Scientist: A phenylalanine sits in a loop of our target, a DUF3231 family protein from Bacillaceae, near several aromatic residues on helices. What does a minibinder need to fit there?

The target is: MGTIKPIKIGLKKSNPDRKLTAPEMGKLWATYIGNSMCNCILNYFLQHVEDQGIKKLVEHAKRLTEEFQSSVKEIFIKENIPIPHGFTEEDVNLGAPRLFADEFYVYYLKYAAKAGLSIYSIAIPLMYREDVRNFLTYCM

The starting binder is: DRFEHVMHRAALVVLFHRDEKALEEFAERFQSLWRRYMNGSEEEREKIIEEMEELIEEFDRNN

Predicted structure:
Amino acid sequence: MGTIKPIKIGLKKSNPDRKLTAPEMGKLWATYIGNSMCNCILNYFLQHVEDQGIKKLVEHAKRLTEEFQSSVKEIFIKENIPIPHGFTEEDVNLGAPRLFADEFYVYYLKYAAKAGLSIYSIAIPLMYREDVRNFLTYCM
Amino acid sequence: DRFEHVMHRAALVVLFHRDEKALEEFAERFQSLWRRYMNGSEEEREKIIEEMEELIEEFDRNN
């Protein structure tokens, strides 16, 4: 997961010719919300994971979700767009008992990554701003 | 992808409910279904996804 970062994480200063379009805003908003929920799920997995290799995968995925949220937040701050609340630890039962085997976590991560690739590849050609396209490509 | 969506919904069930007995029962039934999913043909998988969706809906009705 961490070996496919062909562009820098986060925003560099850019000179966009226009404001964010509605599709761009919607995709960034969905990315933020989805990654915040995924972060909560990954924190729950970390409460129960026993296999050290799987734990490292979950920890890596968690760092990526936090980076993606931070990147979107920086775009919204720069554009004076309100940052969505998202999902936080207050919204979830992190103390829930272990209900799934560690191999479930691997399949969850695999399918979440595959879905991200599918969603972002469809959205990228619709984006006008280079910084938004670069961010979505990085999320792939 | 319906399977990914169902997986996300299952994780949400675990995270947003507090009834431990209900969650244990849900988890057992869901794990059985996804093991069948992993071992099934593509046609069997579509049916199993429908069963997973029904399980989640049943849980929501009762909790």
């Amino acid at each position: 997961m961490g070996t496919i970062k062909p562009i820098k994480i986060g925003l560099k200063k850019s000179n966009p010719d226009r404001k964010l379009t509605a599709p761009e805003m919607g995709k960034l908003w969905a990315t933020y919300i989805g990654n915040s929920m995924c972060n909560c799920i990954l924190n729950y997995f970390l409460q129960h994971v026993e296999d050290q290799g799987i734990k490292k995968l979950v920890e890596h995925a968690k760092r990526l979700t936090e980076e993606f949220q931070s990147s979107v937040k920086e775009i919204f701050i720069k554009e004076n767009i309100p940052i969505p609340h998202g999902f936080t630890e207050e919204d979830v039962n992190l103390g829930a008992p272990r209900l799934f085997a560690d191999e479930f976590y691997v399949y969850y991560l695999k399918y979440a990554a595959k879905a991200g690739l599918s969603i972002y590849s469809i959205a990228i050609p619709l984006m006008y701003r280079e910084d938004v396209r670069n961010f979505l490509t990085y999320c792939m | 992808d319906r399977f990914e969506h169902v997986m996300h919904r299952a994780a949400l069930v675990v995270l947003f409910h507090r009834d431990e007995k209900a969650l244990e029962e849900f988890a057992e039934r869901f794990q059985s279904l996804w093991r069948r999913y992993m071992n099934g043909s593509e046609e069997e998988r579509e049916k199993i996804i429908e069963e997973m969706e029904e399980l989640i809906e049943e849980f929501d009705r009762n909790n």

Colleague: All structures and outcomes here are computed rather than measured, so they may be mistaken.

Scientist: The first round is Trp34Tyr, in the binder's second helix. What does the tryptophan touch?

Colleague: That is unclear, since the starting binder has no reliable placement. The predicted effect is neutral, and the start remains the current lead. Tyr34 only grazes the target's Ala101, Glu103 and Phe104.

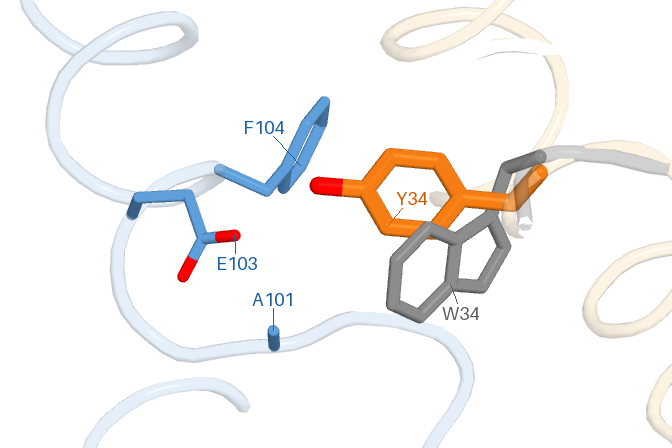
Trp34Tyr, with the old binder overlaid on the new pose, shows the old side chain in gray, the new in orange, and target Ala101, Glu103 and Phe104 in blue. Each close-up shows one of several predicted models, with close polar atoms joined by dashes; some don't hold up in repeat predictions, and the text doesn't count them.

Scientist: What about Met7Ser, in the first helix, where the old contacts are equally uncertain?

Colleague: The modelled interaction gets stronger, and the change is kept. The binder now has a defined position, with Ser7 against target Phe100 and Phe104. A small side chain probably lets the helix approach these rings.

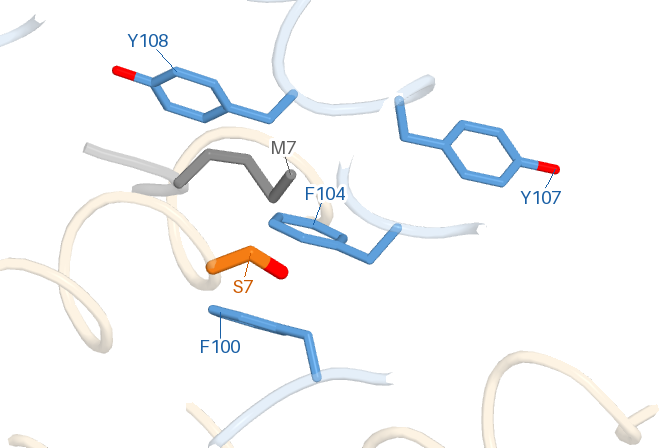
Met7Ser is shown with target Phe100, Phe104, Tyr107 and Tyr108.

Scientist: Binder Leu15 rests on target Ile41, Tyr44 and Val92, and shares a backbone hydrogen bond with Asn93. What does Leu15Met do?

Colleague: The prediction hardly moves, so leucine stays. Methionine keeps those contacts and also reaches target Cys40, apparently without benefit.

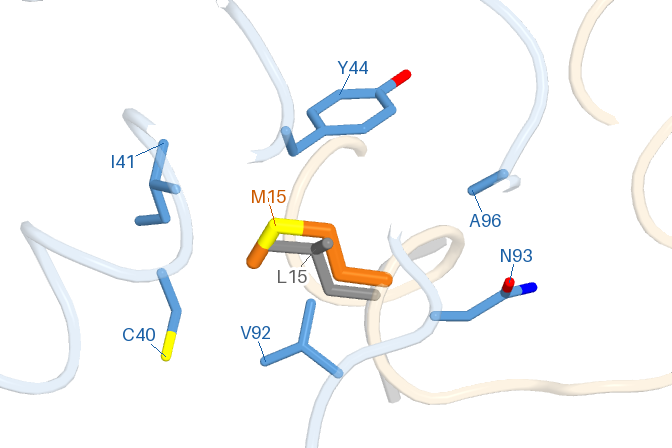
Leu15Met is shown among target Cys40, Ile41, Tyr44, Val92 and Asn93.

Scientist: And Trp34Tyr on the current lead, where the tryptophan lies against target Phe100, Ala101 and Phe104?

Colleague: It is computed to be favorable and carries forward. Tyr34 keeps both phenylalanines, while binder Glu4 gains packing and a hydrogen bond with target Tyr107. The smaller ring may let the binder settle better once Ser7 is present.

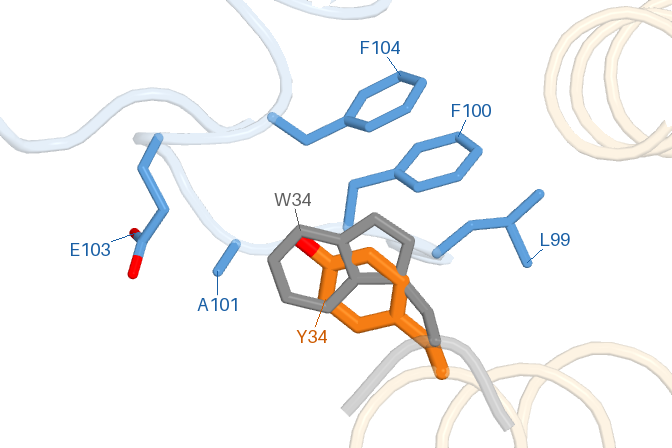
Trp34Tyr appears beside target Phe100, Ala101 and Phe104.

Scientist: Phe30, in the binder's second helix, covers target Leu99 and Phe100. How does Phe30Asp fare?

Colleague: The predicted effect is strongly negative, and Phe30 stays. The variant has no dependable placement, probably because burying a charge against these nonpolar side chains is costly.

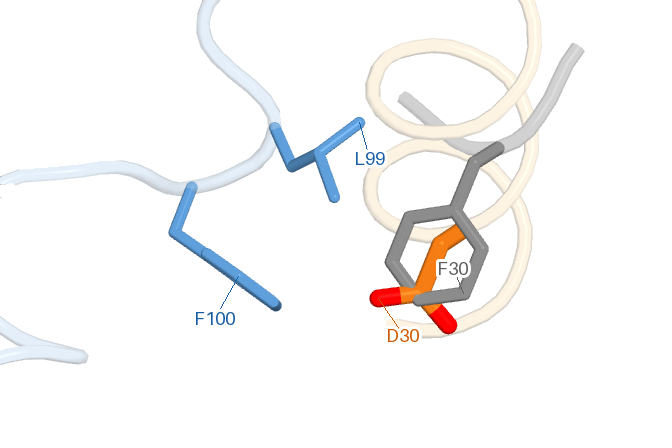
Phe30Asp is overlaid on the earlier pose, beside target Leu99 and Phe100.

Scientist: Binder Phe3 meets target Phe104 and Tyr107 from the first helix. What about Phe3Glu?

Colleague: The modelled interaction gets much weaker, so the change is dropped. No clear binding arrangement emerges. Glutamate presumably cannot replace the packing between aromatic rings.

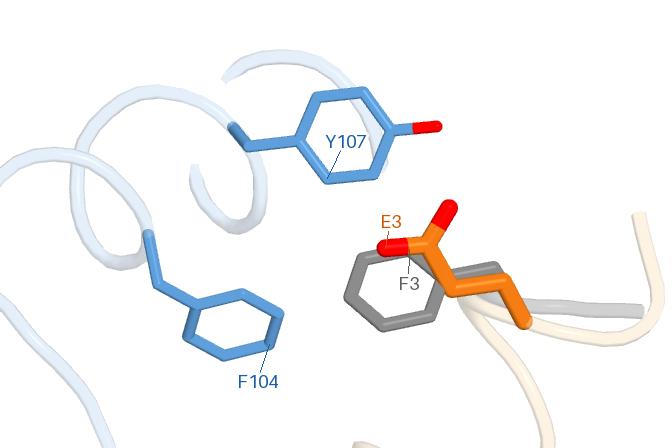
Phe3Glu is shown with target Phe104 and Tyr107.

Scientist: In the binder's loop, His17 hydrogen-bonds through its backbone to target Asn93. What happens with His17Phe?

Colleague: It is computed to be unfavorable, and histidine stays. The binder's position becomes uncertain. The contacts don't explain this, since phenylalanine has the same backbone.

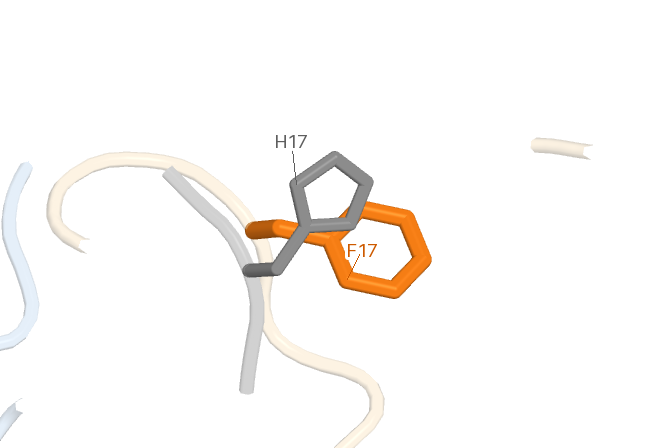
His17Phe is shown with no target residue near enough to draw.

Scientist: Leu12, in the binder's first helix, touches target Met37. And Leu12Val?

Colleague: The predicted effect is neutral, leaving the current lead in place. The shorter valine makes no lasting contact with the target, which suggests that leucine's contact contributes little.

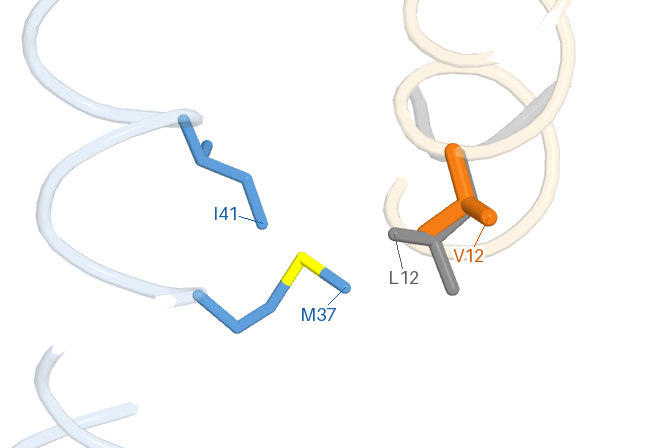
Leu12Val appears near target Met37 and Ile41.

Scientist: Its neighbor Ala11 just brushes target Leu99 and Phe100. What does Ala11Ile do?

Colleague: The modelled interaction gets much stronger, making this the current lead. Ile11 nestles against target Ile41, Tyr44, Phe45 and Phe100, probably filling a hydrophobic hollow that alanine leaves empty. Binder Gln31 also picks up target Arg98, and binder Tyr34 picks up target Ala101.

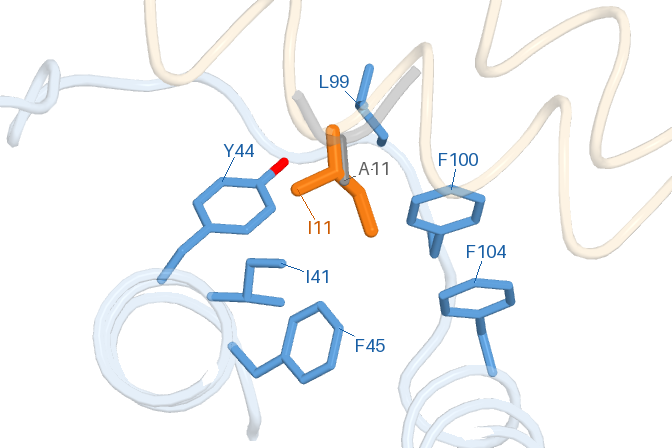
Ala11Ile is shown among target Ile41, Tyr44, Phe45 and Phe100.

Scientist: Binder Leu15 still sits on target Ile41, Tyr44 and Val92. How about Leu15Tyr?

Colleague: That is computed to be highly unfavorable and is discarded. Tyrosine hydrogen-bonds to the backbone of target Cys40 but leaves Ile41. Despite other new contacts nearby, binder Phe16 loses target Met37, and binder Arg18 loses target Val92 and Asn93. The bulky ring seems to displace this stretch of the binder.

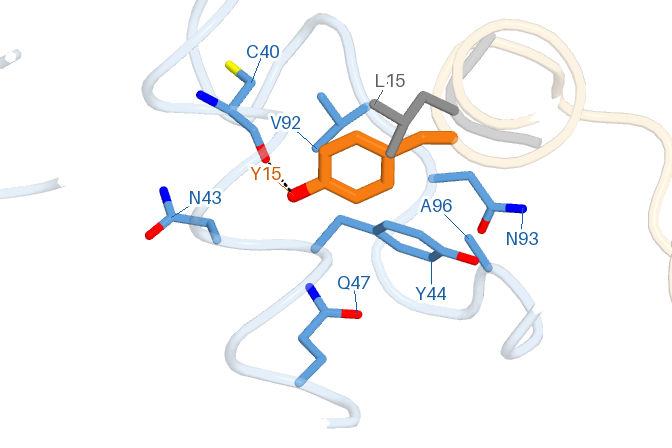
Leu15Tyr appears with target Cys40, Tyr44, Val92, Asn93 and Ala96.

Scientist: And Leu15Met at that same leucine, now with Ile11 present?

Colleague: The modelled interaction is about level, so leucine remains. Methionine again adds target Cys40, and binder Phe16 reaches target Asp91. A flexible chain of roughly leucine's size appears to fit where a ring does not.

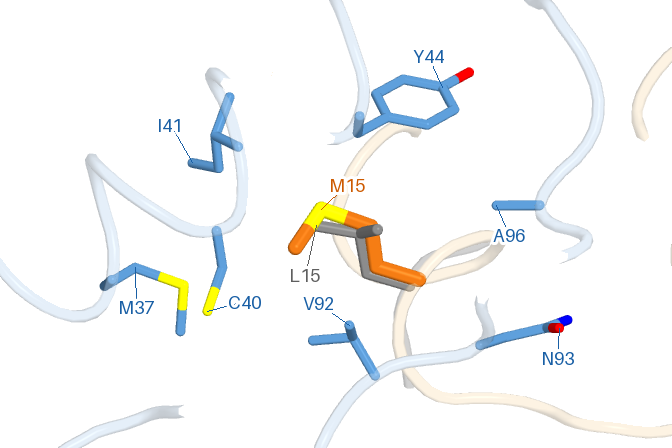
Leu15Met is drawn with target Cys40, Ile41, Tyr44 and Val92.

Scientist: Leu23, in the binder's second helix, leans on target Pro97. What comes of Leu23Met?

Colleague: The predicted effect is negative, and Leu23 stays. Methionine additionally reaches target Asn93 and Ala96, but binder Val14 loses target Tyr44, and binder His17 and Arg18 lose their hydrogen bonds to target Asn93 and Val92. The longer chain may nudge the two loops apart.

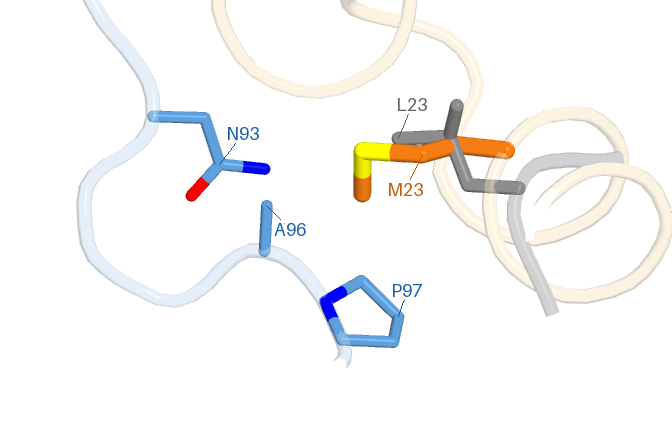
Leu23Met is shown beside target Asn93, Ala96 and Pro97.

Scientist: Binder Tyr34 now contacts target Phe100, Ala101 and Phe104. What does a round with Tyr34Trp give?

Colleague: The modelled interaction gets weaker, so tyrosine is retained. Tryptophan keeps those partners and adds target Glu103, so contacts alone don't account for it. The larger ring may simply fit less comfortably.

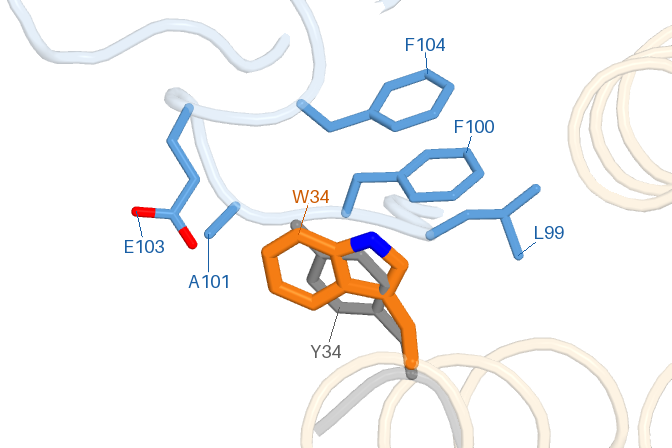
Tyr34Trp appears with target Phe100, Ala101, Glu103 and Phe104.

Scientist: Phe16 ends the binder's first helix, against target Met37, Phe87 and Val92. What about Phe16Tyr?

Colleague: It is computed to be unfavorable and is left out. Tyrosine keeps Phe87 and Val92 but loses Met37. Its hydroxyl probably suits this nonpolar patch poorly.

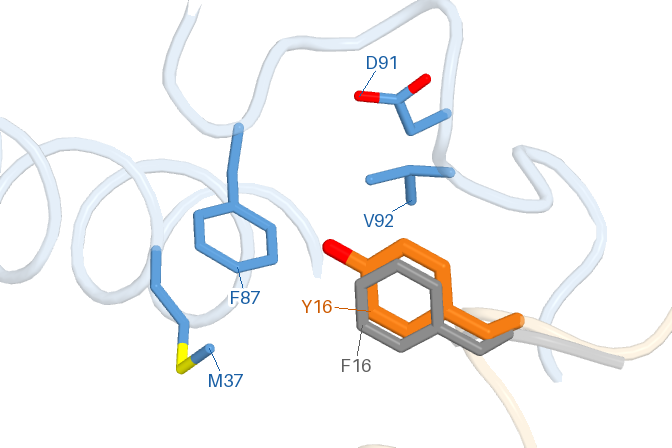
Phe16Tyr is shown with target Met37, Phe87, Asp91 and Val92.

Scientist: Ser32, in the binder's second helix, has no consistent partner on the target. And Ser32Lys?

Colleague: The prediction is essentially unchanged, and serine stays. Lysine finds no partner either, likely because it faces solvent. Binder Gln31 stops packing against target Arg98 at no evident cost.

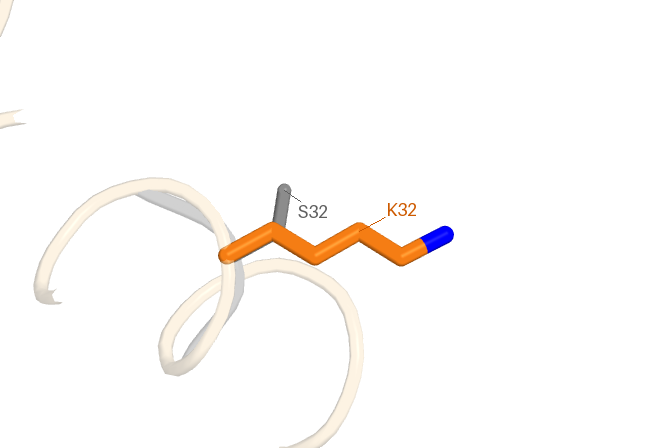
Ser32Lys is shown without any target residue in drawing range.

Scientist: On the same helix, Ala27 sits against target Pro97. How does Ala27Phe fare?

Colleague: The predicted effect is strongly negative, so alanine stays. The ring spreads over target Pro97, Arg98 and Leu99, while binder Phe16 and Arg18 reach target Asp91 and Glu90, respectively. However, binder Val14, His17 and Arg18 lose the same contacts as with Leu23Met. Bulk here probably wedges the binder out of position.

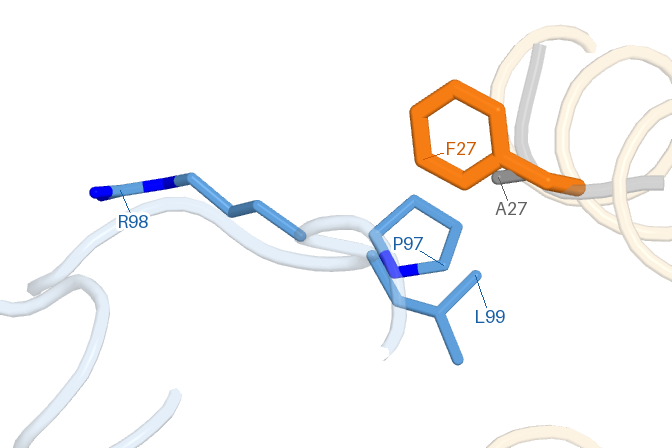
Ala27Phe appears beside target Pro97, Arg98 and Leu99.

Scientist: Which design comes out best overall?

Colleague: Met7Ser + Ala11Ile + Trp34Tyr, whose modelled interaction is much stronger than the start's, with a confidently predicted interface.

Its sequence is: DRFEHVSHRAILVVLFHRDEKALEEFAERFQSLYRRYMNGSEEEREKIIEEMEELIEEFDRNN

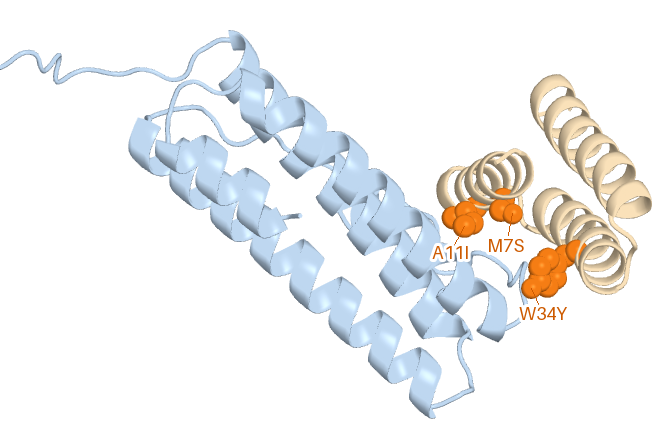
The final complex shows the target in pale blue and the binder in pale orange, with the side chains of Met7Ser + Ala11Ile + Trp34Tyr as orange spheres.

Scientist: So what does this target want from a binder?

Colleague: The predictions favor closely fitted nonpolar packing around target Phe100. On the binder, that means a small residue such as serine at 7, isoleucine at 11, phenylalanine at 30 and, alongside Ser7, tyrosine over tryptophan at 34. Phenylalanines at binder positions 3 and 16 cover the flanking patches, and position 15 takes leucine or methionine. The favored arrangement also keeps hydrogen bonds from the binder's loop to target Val92 and Asn93, and from binder Glu4 to target Tyr107.

On the binder, the predictions disfavor acidic residues at 3 or 30, tyrosine at 15 or 16, phenylalanine at 17 or 27, and methionine at 23. Filling apparent empty space is favored, whereas extra contacts that disturb their neighbors are not.